The target is an EF-hand domain-containing protein from Heterotrichida.

Target sequence: MEENPQSSALDASPLSPNPEAKPLNAEEIAAFNDILVTYLTRHDTSRLEELFRLFDRNGNGTLSPLEIKTVMEQISGHGFSDDKLQNLLSIVDKNHDGQVDIREFISVMKRLTD

Starting antibody Fv, with VH and VL each numbered sequentially: VH: QVQLQESGPGLVKPSETLSLTCTVSGGSISGIGNLWGWIRQPPGKGLEWIGSIFSSGITIYNPSLKSRVTISVDTSKNQFSLKMNSMTAADTAVYYCARARLYFDFDPKPSISLLFDYWGQGTLVTVSS VL: QSALTQPPSVSGAPGQRVAISCTGSSAKIFRNTKIHWYQQLPRTAPKLLIYGSNKRPSGVPDRFSGSQSGTSASLVITGLQPEDEADYFCQSFVKSLPIFVFGTGTKVTVL

Folding the sequences together gives this model.
Amino acid sequence: MEENPQSSALDASPLSPNPEAKPLNAEEIAAFNDILVTYLTRHDTSRLEELFRLFDRNGNGTLSPLEIKTVMEQISGHGFSDDKLQNLLSIVDKNHDGQVDIREFISVMKRLTD
Amino acid sequence: QVQLQESGPGLVKPSETLSLTCTVSGGSISGIGNLWGWIRQPPGKGLEWIGSIFSSGITIYNPSLKSRVTISVDTSKNQFSLKMNSMTAADTAVYYCARARLYFDFDPKPSISLLFDYWGQGTLVTVSS
Amino acid sequence: QSALTQPPSVSGAPGQRVAISCTGSSAKIFRNTKIHWYQQLPRTAPKLLIYGSNKRPSGVPDRFSGSQSGTSASLVITGLQPEDEADYFCQSFVKSLPIFVFGTGTKVTVL
Repeated sequence: MEENPQSSALDASPLSPNPEAKPLNAEEIAAFNDILVTYLTRHDTSRLEELFRLFDRNGNGTLSPLEIKTVMEQISGHGFSDDKLQNLLSIVDKNHDGQVDIREFISVMKRLTD
Repeated sequence: QVQLQESGPGLVKPSETLSLTCTVSGGSISGIGNLWGWIRQPPGKGLEWIGSIFSSGITIYNPSLKSRVTISVDTSKNQFSLKMNSMTAADTAVYYCARARLYFDFDPKPSISLLFDYWGQGTLVTVSS
Repeated sequence: QSALTQPPSVSGAPGQRVAISCTGSSAKIFRNTKIHWYQQLPRTAPKLLIYGSNKRPSGVPDRFSGSQSGTSASLVITGLQPEDEADYFCQSFVKSLPIFVFGTGTKVTVL
């Protein structure tokens, strides 16, 4: 079990119905698998915008830390610590607004195949 | 909680085709980020990855085996299968099915990998005349 | 001719420290990825032991630790116990191909 210190910089209100914490449904899971397989096997970046939309749980065009954590924990099957999330944001969030836009997201995904 | 069970013949004649099935229980074969794999181990030797399949039917194969291997999935039965042609004595091994899943990490740099978190018990396949 | 090479065997007395190396034949095996480790007890299937180079699944004692640097990874067992006698395999996923690669395997013997 990973230790997960309480976050002070993230939306950590787990008891409220938060649209950013909405899990993927069965159709979204299937789409995620198909996009991921295509990306891993063909190195095809044309579907990364669709992948971004799967992370964008509230549909607002940017990814919050909570949206990223929600999807990453569901796909990995293990906890995703606030320290690791902050490390991701320090790499990806170039304009330091606490959100990840589509350009930043695509940049990170392209580096995963380098 | 996720369990995998191999089934199929334990004896195959030289030049014939091996057919194995893996039944998944305690979870759906369509799970997020899952890849379903076949791995074999000759007696007293190491592990060799044969190939893997997503629930969509997309496959990746060990290049050294690709010409004689087919992996398929049947999501309605929650099963995936291995077919390996032209078996020889060198193919005698314990055959495992396993679930591979995604691993993401950003410390110190972004990385993506796949790992096998659940394994079947294995089934010995002997190739003998 | 595995792309990940491990020593064939290591041994130690109960309570001692043993280390198992896992060395890649090229940089691409370790590029933007993490090494995972499996324990295979006698006559059983492999079981995930260490993932993400240094993380333990629930139930794995903290005497097992891992690290990764450059083209090499290491599994360390401190306080060696008789039940640690097993085969140990490292594993990478090489995204550029793509393929899974297992290390050559290491038998740990408890004296």

All structures here are computed, and every gain or loss in binding is a model's prediction rather than a measurement.

Q: VH S111 in CDR-H3 grazes target L112, and VL R31 in CDR-L1 rests against target D114. What does VH S111D + VL R31N do?

A: The pair is predicted to be harmless, though no help, so the parent sequence stays. VH D111 still grazes target L112, while VL N31 has no lasting contact. The arginine may matter little, unless the two changes offset each other.

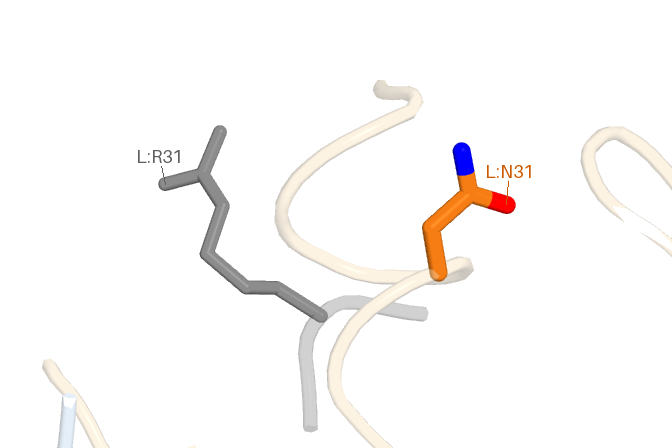
VL R31N with no target residue near enough to draw; in all close-ups the old side chain is gray, the new one orange and any target residues blue. Each close-up shows one of several predicted models, with close polar atoms joined by dashes; the text counts only contacts that most of the models share.

Q: VH S30 in CDR-H1 brushes target I29 and N33. What follows from VH S30G?

A: This mutant is predicted to bind better and becomes the parent sequence. The glycine makes no lasting contact, but the antibody resettles. VH I32 leaves target I29, Q74 and I75 for A30 and D34, and VH F54 reaches target T41. Glycine's backbone freedom may let the loop sit more comfortably along this helix.

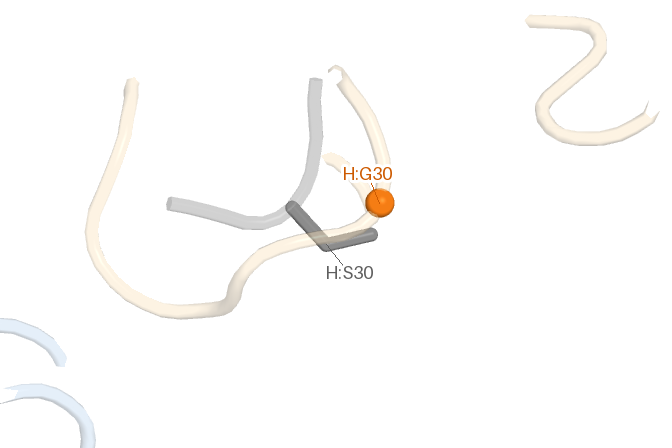
VH S30G, old binder overlaid on the new pose, with no target residue in drawing range.

Q: VH G33 in CDR-H1 lightly touches target N33, D34 and V37, and VL S96 in CDR-L3 grazes target H43. How does VH G33L + VL S96R fare?

A: It is predicted to weaken binding and is dropped. The leucine meets target L36 and I75 and makes a backbone hydrogen bond to N33. The arginine makes one to target H43 and lies against D114. However, VH I32 loses target A30 and D34, so the new contacts may come at the price of the loop's placement.

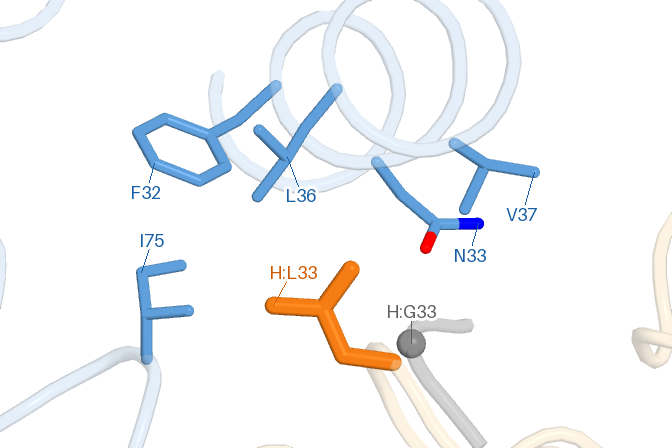
VH G33L overlaid, with target F32, N33, L36, V37 and I75.

Q: What about VH G33L alone, replacing the glycine beside target N33, D34 and V37?

A: The model again predicts worse binding. The leucine lies against target N33, L36 and I75, while VH I32 slides back to I29 and I75, and VH I58 trades target R42 for V37. The leucine is enough to do harm, probably because its bulk displaces CDR-H1.

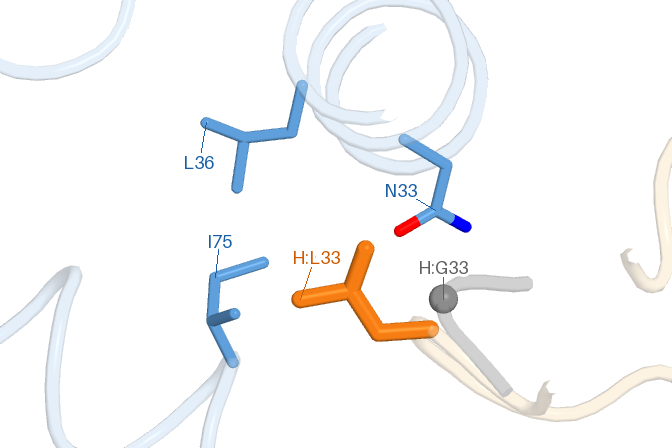
VH G33L overlaid, with target N33, L36 and I75.

Q: VH I58 in CDR-H2 leans on target R42. What happens with VH G33L + I58T?

A: Binding is predicted to be greatly impaired. The leucine sits much as before, the threonine touches target V37, and VH L102 loses target L36. Since the drop exceeds that of G33L alone, the smaller, more polar threonine seems to add a cost in this setting.

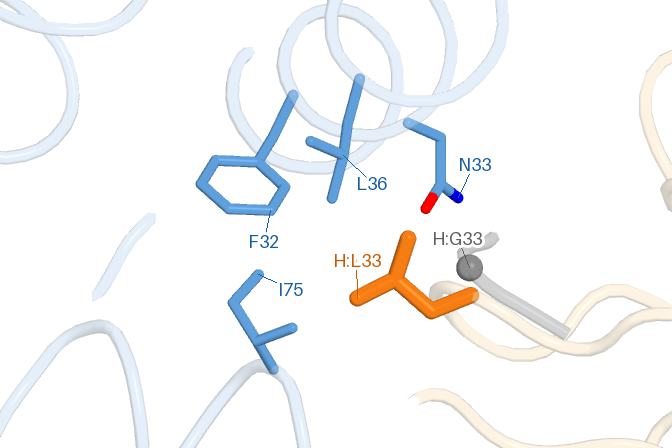
VH G33L overlaid, with target F32, N33, L36 and I75.

Q: VH S56 in CDR-H2 has no regular contact with the target. Does VH S56T matter?

A: It is predicted to destabilize the complex. The threonine only skims target N33, D34 and V37, but the antibody moves and VH F104 loses target F32, L36 and M109. That lost hydrophobic contact may explain the cost of one added methyl group.

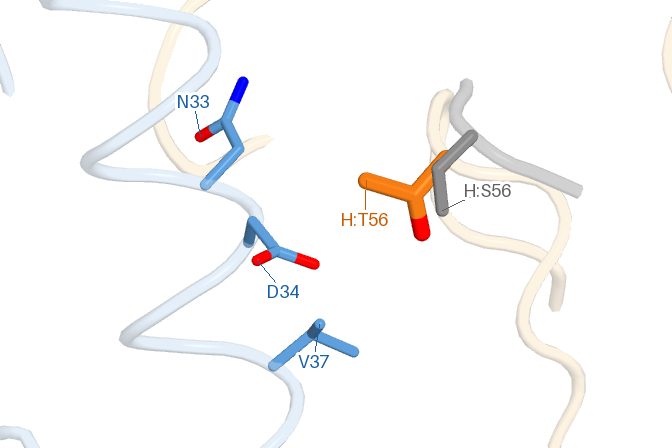
VH S56T overlaid, with target N33, D34 and V37.

Q: VH S113 in CDR-H3 just reaches target L40. What does VH S113R bring?

A: The mutant is predicted to bind much worse. The arginine finds no stable partner, VH I32 leaves target A30 and D34, and VH F54 leaves T41. A long, charged side chain probably fits poorly beside this hydrophobic surface.

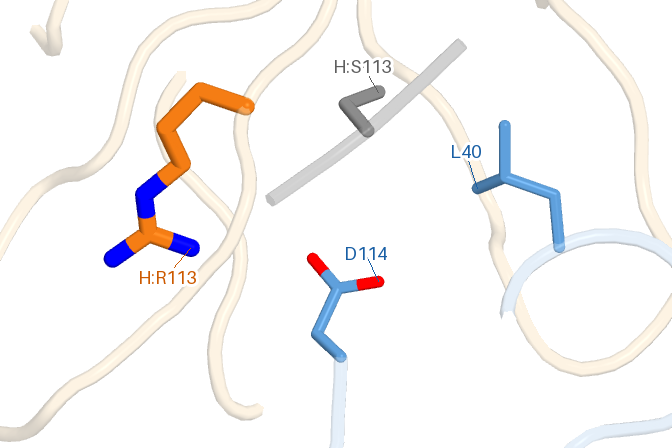
VH S113R with target L40 and D114.

Q: How does VH G33T, a smaller replacement for the glycine near target N33, D34 and V37, compare with the parent sequence?

A: It too is predicted to impair binding. The threonine touches target I75 and hydrogen-bonds to its backbone, yet VH I32 again loses A30 and D34. Both leucine and threonine move the loop, which suggests there is little room for a side chain here.

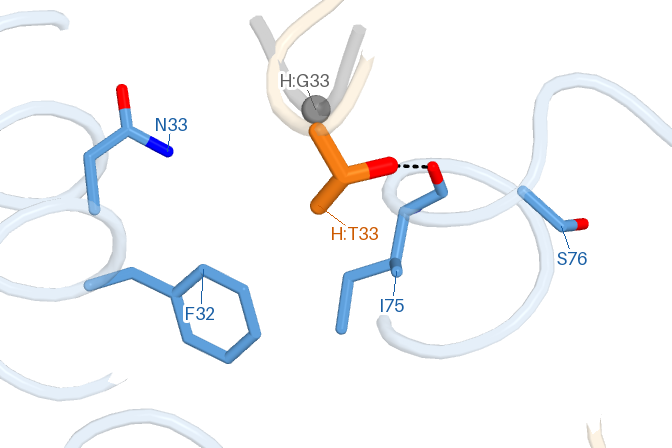
VH G33T overlaid, with target F32, N33, I75 and S76.

Q: VH L114 in CDR-H3 sits against target L40. What is the effect of VH L114T?

A: The change is predicted to be harmful. The threonine keeps no lasting contact, and the antibody shifts. It is probably too short and polar to replace a leucine-to-leucine contact.

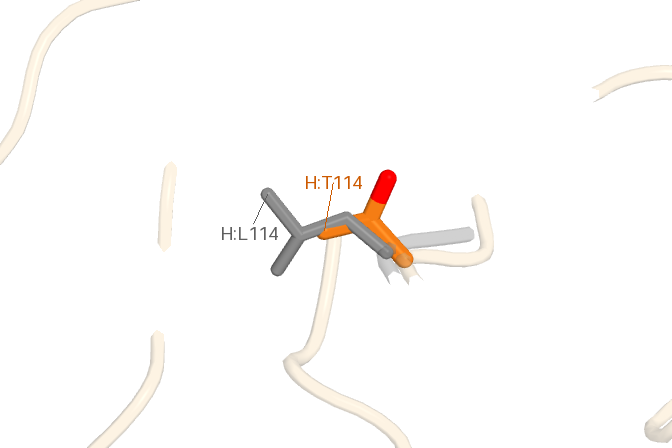
VH L114T overlaid, with no target residue near enough to draw.

Q: VH D105 in CDR-H3 forms a salt bridge with target K84. What comes of VH D105N?

A: Weaker binding is predicted. Asparagine has a similar shape but no charge, and it holds no target residue. Its neighbor VH F104 also loses target F32. The charge pair likely helps position the loop in this parent sequence.

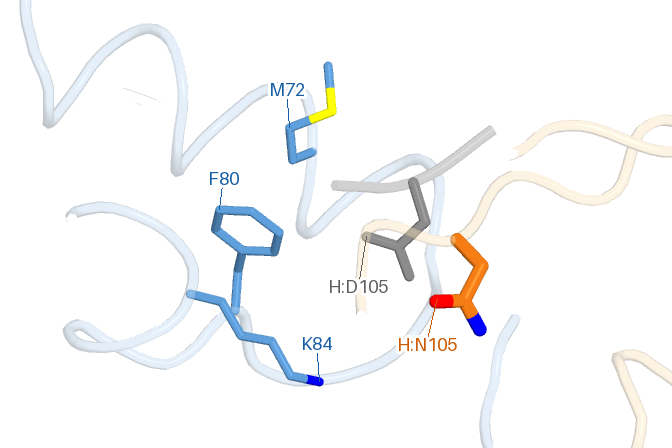
VH D105N with target M72, F80 and K84.

Q: VL R31 touches target D114, while the framework residue VL Y51 has no regular target contact. How does VL R31L + Y51Q do?

A: Together they are predicted to destabilize the complex. The leucine still touches target D114 and the glutamine stays out of contact, while VH I32 and F54 slip along the target. The local contacts do not explain this, and neither change can be singled out.

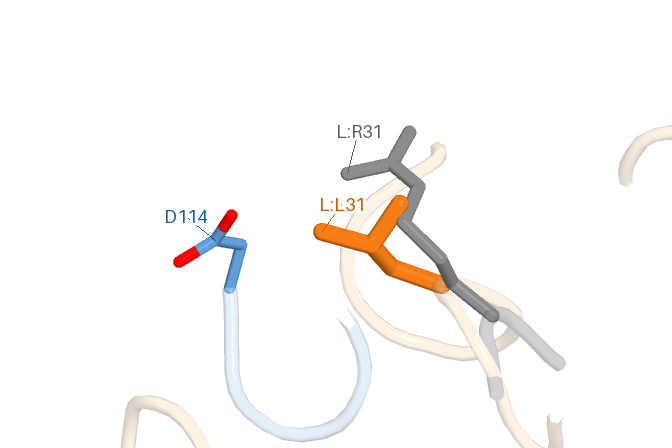
VL R31L with target D114.

Q: What if VH S111, which grazes target L112, takes the change S111Q?

A: This is predicted to weaken binding. The glutamine touches no more than serine did, but VH F104 loses target L36 and M109, and VL N32 loses its hydrogen bond to the backbone of target R111. Aspartate was tolerated here in a paired change, so glutamine's extra length may be what disturbs the loop.

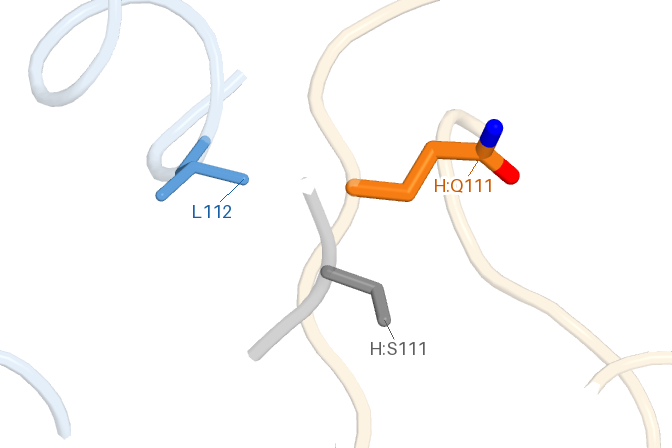
VH S111Q with target L112.

Q: VH P110 in CDR-H3 lies on target V108 and L112. VL N32 in CDR-L1 touches target L112 and hydrogen-bonds to the backbone of R111. What does VH P110D + VL N32D do?

A: The mutant is predicted to bind worse. VH D110 only skims target I91, V108 and L112, and VL D32 loses its contacts. Either could be responsible: the first puts charge on a hydrophobic patch, and the second removes an amide that can donate a hydrogen bond.

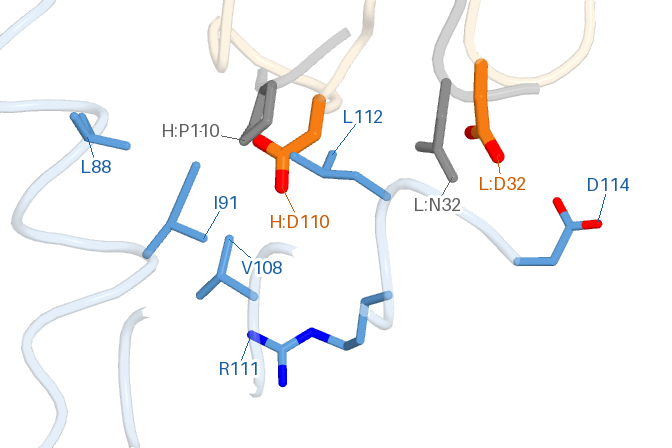
VH P110D + VL N32D with target L88, I91, V108, R111, L112 and D114.

Q: VH F106 in CDR-H3 nestles among target M72, F80 and L88, and VL F93 in CDR-L3 covers target L40 and T41. What follows from VH F106W + VL F93R?

A: The pair is predicted to be very harmful. The tryptophan keeps the same partners, whereas the arginine gives up target L40 and T41 for a hydrogen bond to the backbone of L112. Losing the aromatic cover on L40 is a plausible cause, but crowding by tryptophan cannot be excluded.

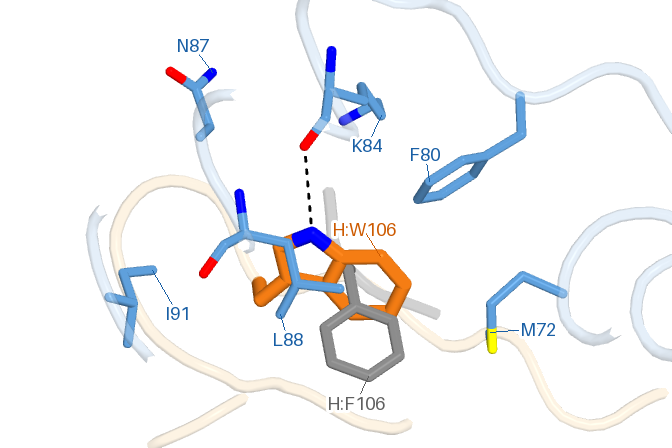
VH F106W with target M72, F80, K84, N87, L88 and I91.

Q: VL K95 in CDR-L3 touches target L40 and makes a backbone hydrogen bond to H43. How does VL K95P fare?

A: It is predicted to stabilize the complex and joins the parent sequence. Proline keeps both contacts and adds target T113. In CDR-H3, VH F104 gains target F55 and VH F106 gains I68. The rigid, nonpolar ring may steady CDR-L3 against L40. The salt bridge from VH D105 to target K84 disappears, so it is not essential in every arrangement.

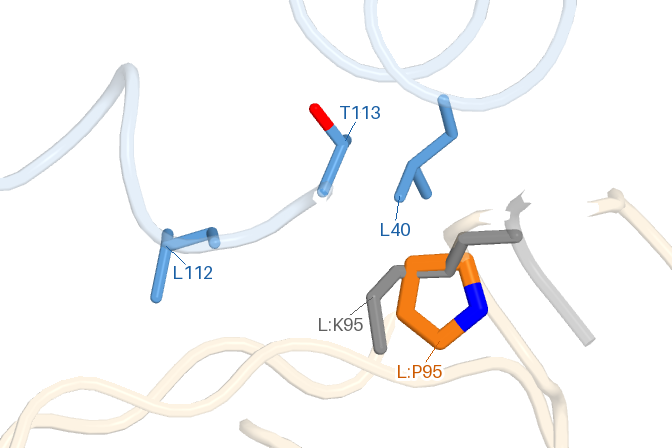
VL K95P with target L40, L112 and T113.

Q: VH L102 in CDR-H3 rests on target L36. What does VH L102D do?

A: It is predicted to impair binding, so the leucine stays. The aspartate touches target N33, L36 and V37, while VH I112 loses L36. Burying a carboxylate against a largely nonpolar helix face probably costs more than the extra contact returns.

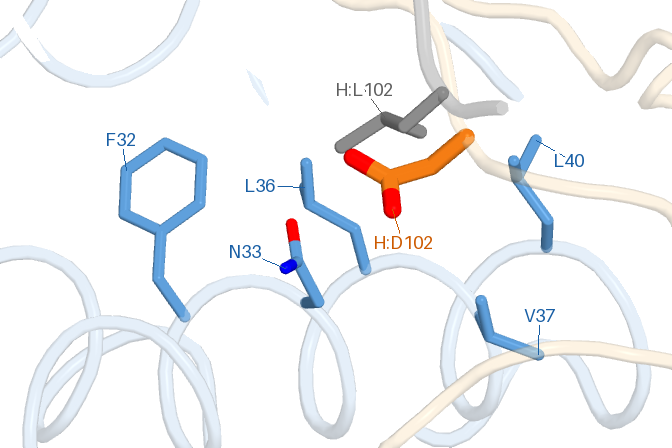
VH L102D with target F32, N33, L36, V37 and L40.

Q: VH L102 contacts target L36, and VL S96 grazes target H43, T113 and D114. What about VH L102G + VL S96F?

A: This mutant is predicted to strengthen binding, and both changes enter the parent sequence. VH G102 makes a backbone hydrogen bond to target N33, and VH G33 gains such bonds to N33 and D34. VL F96 lies against target Y39, L40, H43 and T113, and its backbone bonds to that of L40, although VL P95 loses its bond to H43. Glycine may let the helix come closer while the ring fills an underused patch, but neither change was tried alone.

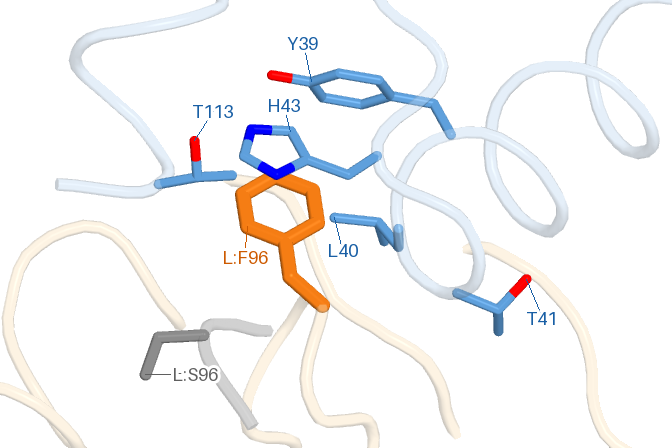
VL S96F overlaid, with target Y39, L40, T41, H43 and T113.

The best design carries VH S30G + L102G and VL K95P + S96F, and is predicted to bind far better than the starting antibody.

Final sequence: VH: QVQLQESGPGLVKPSETLSLTCTVSGGSIGGIGNLWGWIRQPPGKGLEWIGSIFSSGITIYNPSLKSRVTISVDTSKNQFSLKMNSMTAADTAVYYCARARGYFDFDPKPSISLLFDYWGQGTLVTVSS VL: QSALTQPPSVSGAPGQRVAISCTGSSAKIFRNTKIHWYQQLPRTAPKLLIYGSNKRPSGVPDRFSGSQSGTSASLVITGLQPEDEADYFCQSFVPFLPIFVFGTGTKVTVL

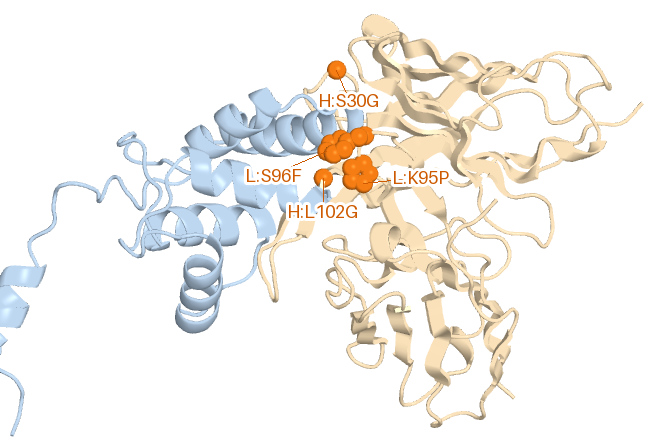
The final complex, target in pale blue and binder in pale orange, with side chains that differ from the start as orange spheres.

The predictions favor a mostly hydrophobic interface led by CDR-H3. VH F104 reaches target F32, L36, F55, M72 and M109, and VH F106 meets target I68, M72, F80 and L88. Target L40 is surrounded by nonpolar side chains: VH I112 and L114, and VL F93, P95 and F96. VH P110 covers target L112, while VH I32, F54 and I58 line the helix from target A30 to R42.

Polar groups are favored where they have partners. In the final model, VH D105 hydrogen-bonds to target H78, VH D107 pairs with target K84, and VL N32 bonds to the backbone of target R111. Glycine is favored at VH 30 and 33, and at VH 102 alongside VL F96, apparently letting the backbone approach target N33 and D34.

The predictions argue against added bulk at VH 33, 56 and 113, against a shorter polar residue at VH 114, and against new charges beside target L36 and L40. A new contact is a poor bargain when it displaces CDR-H1 or loosens VH F104.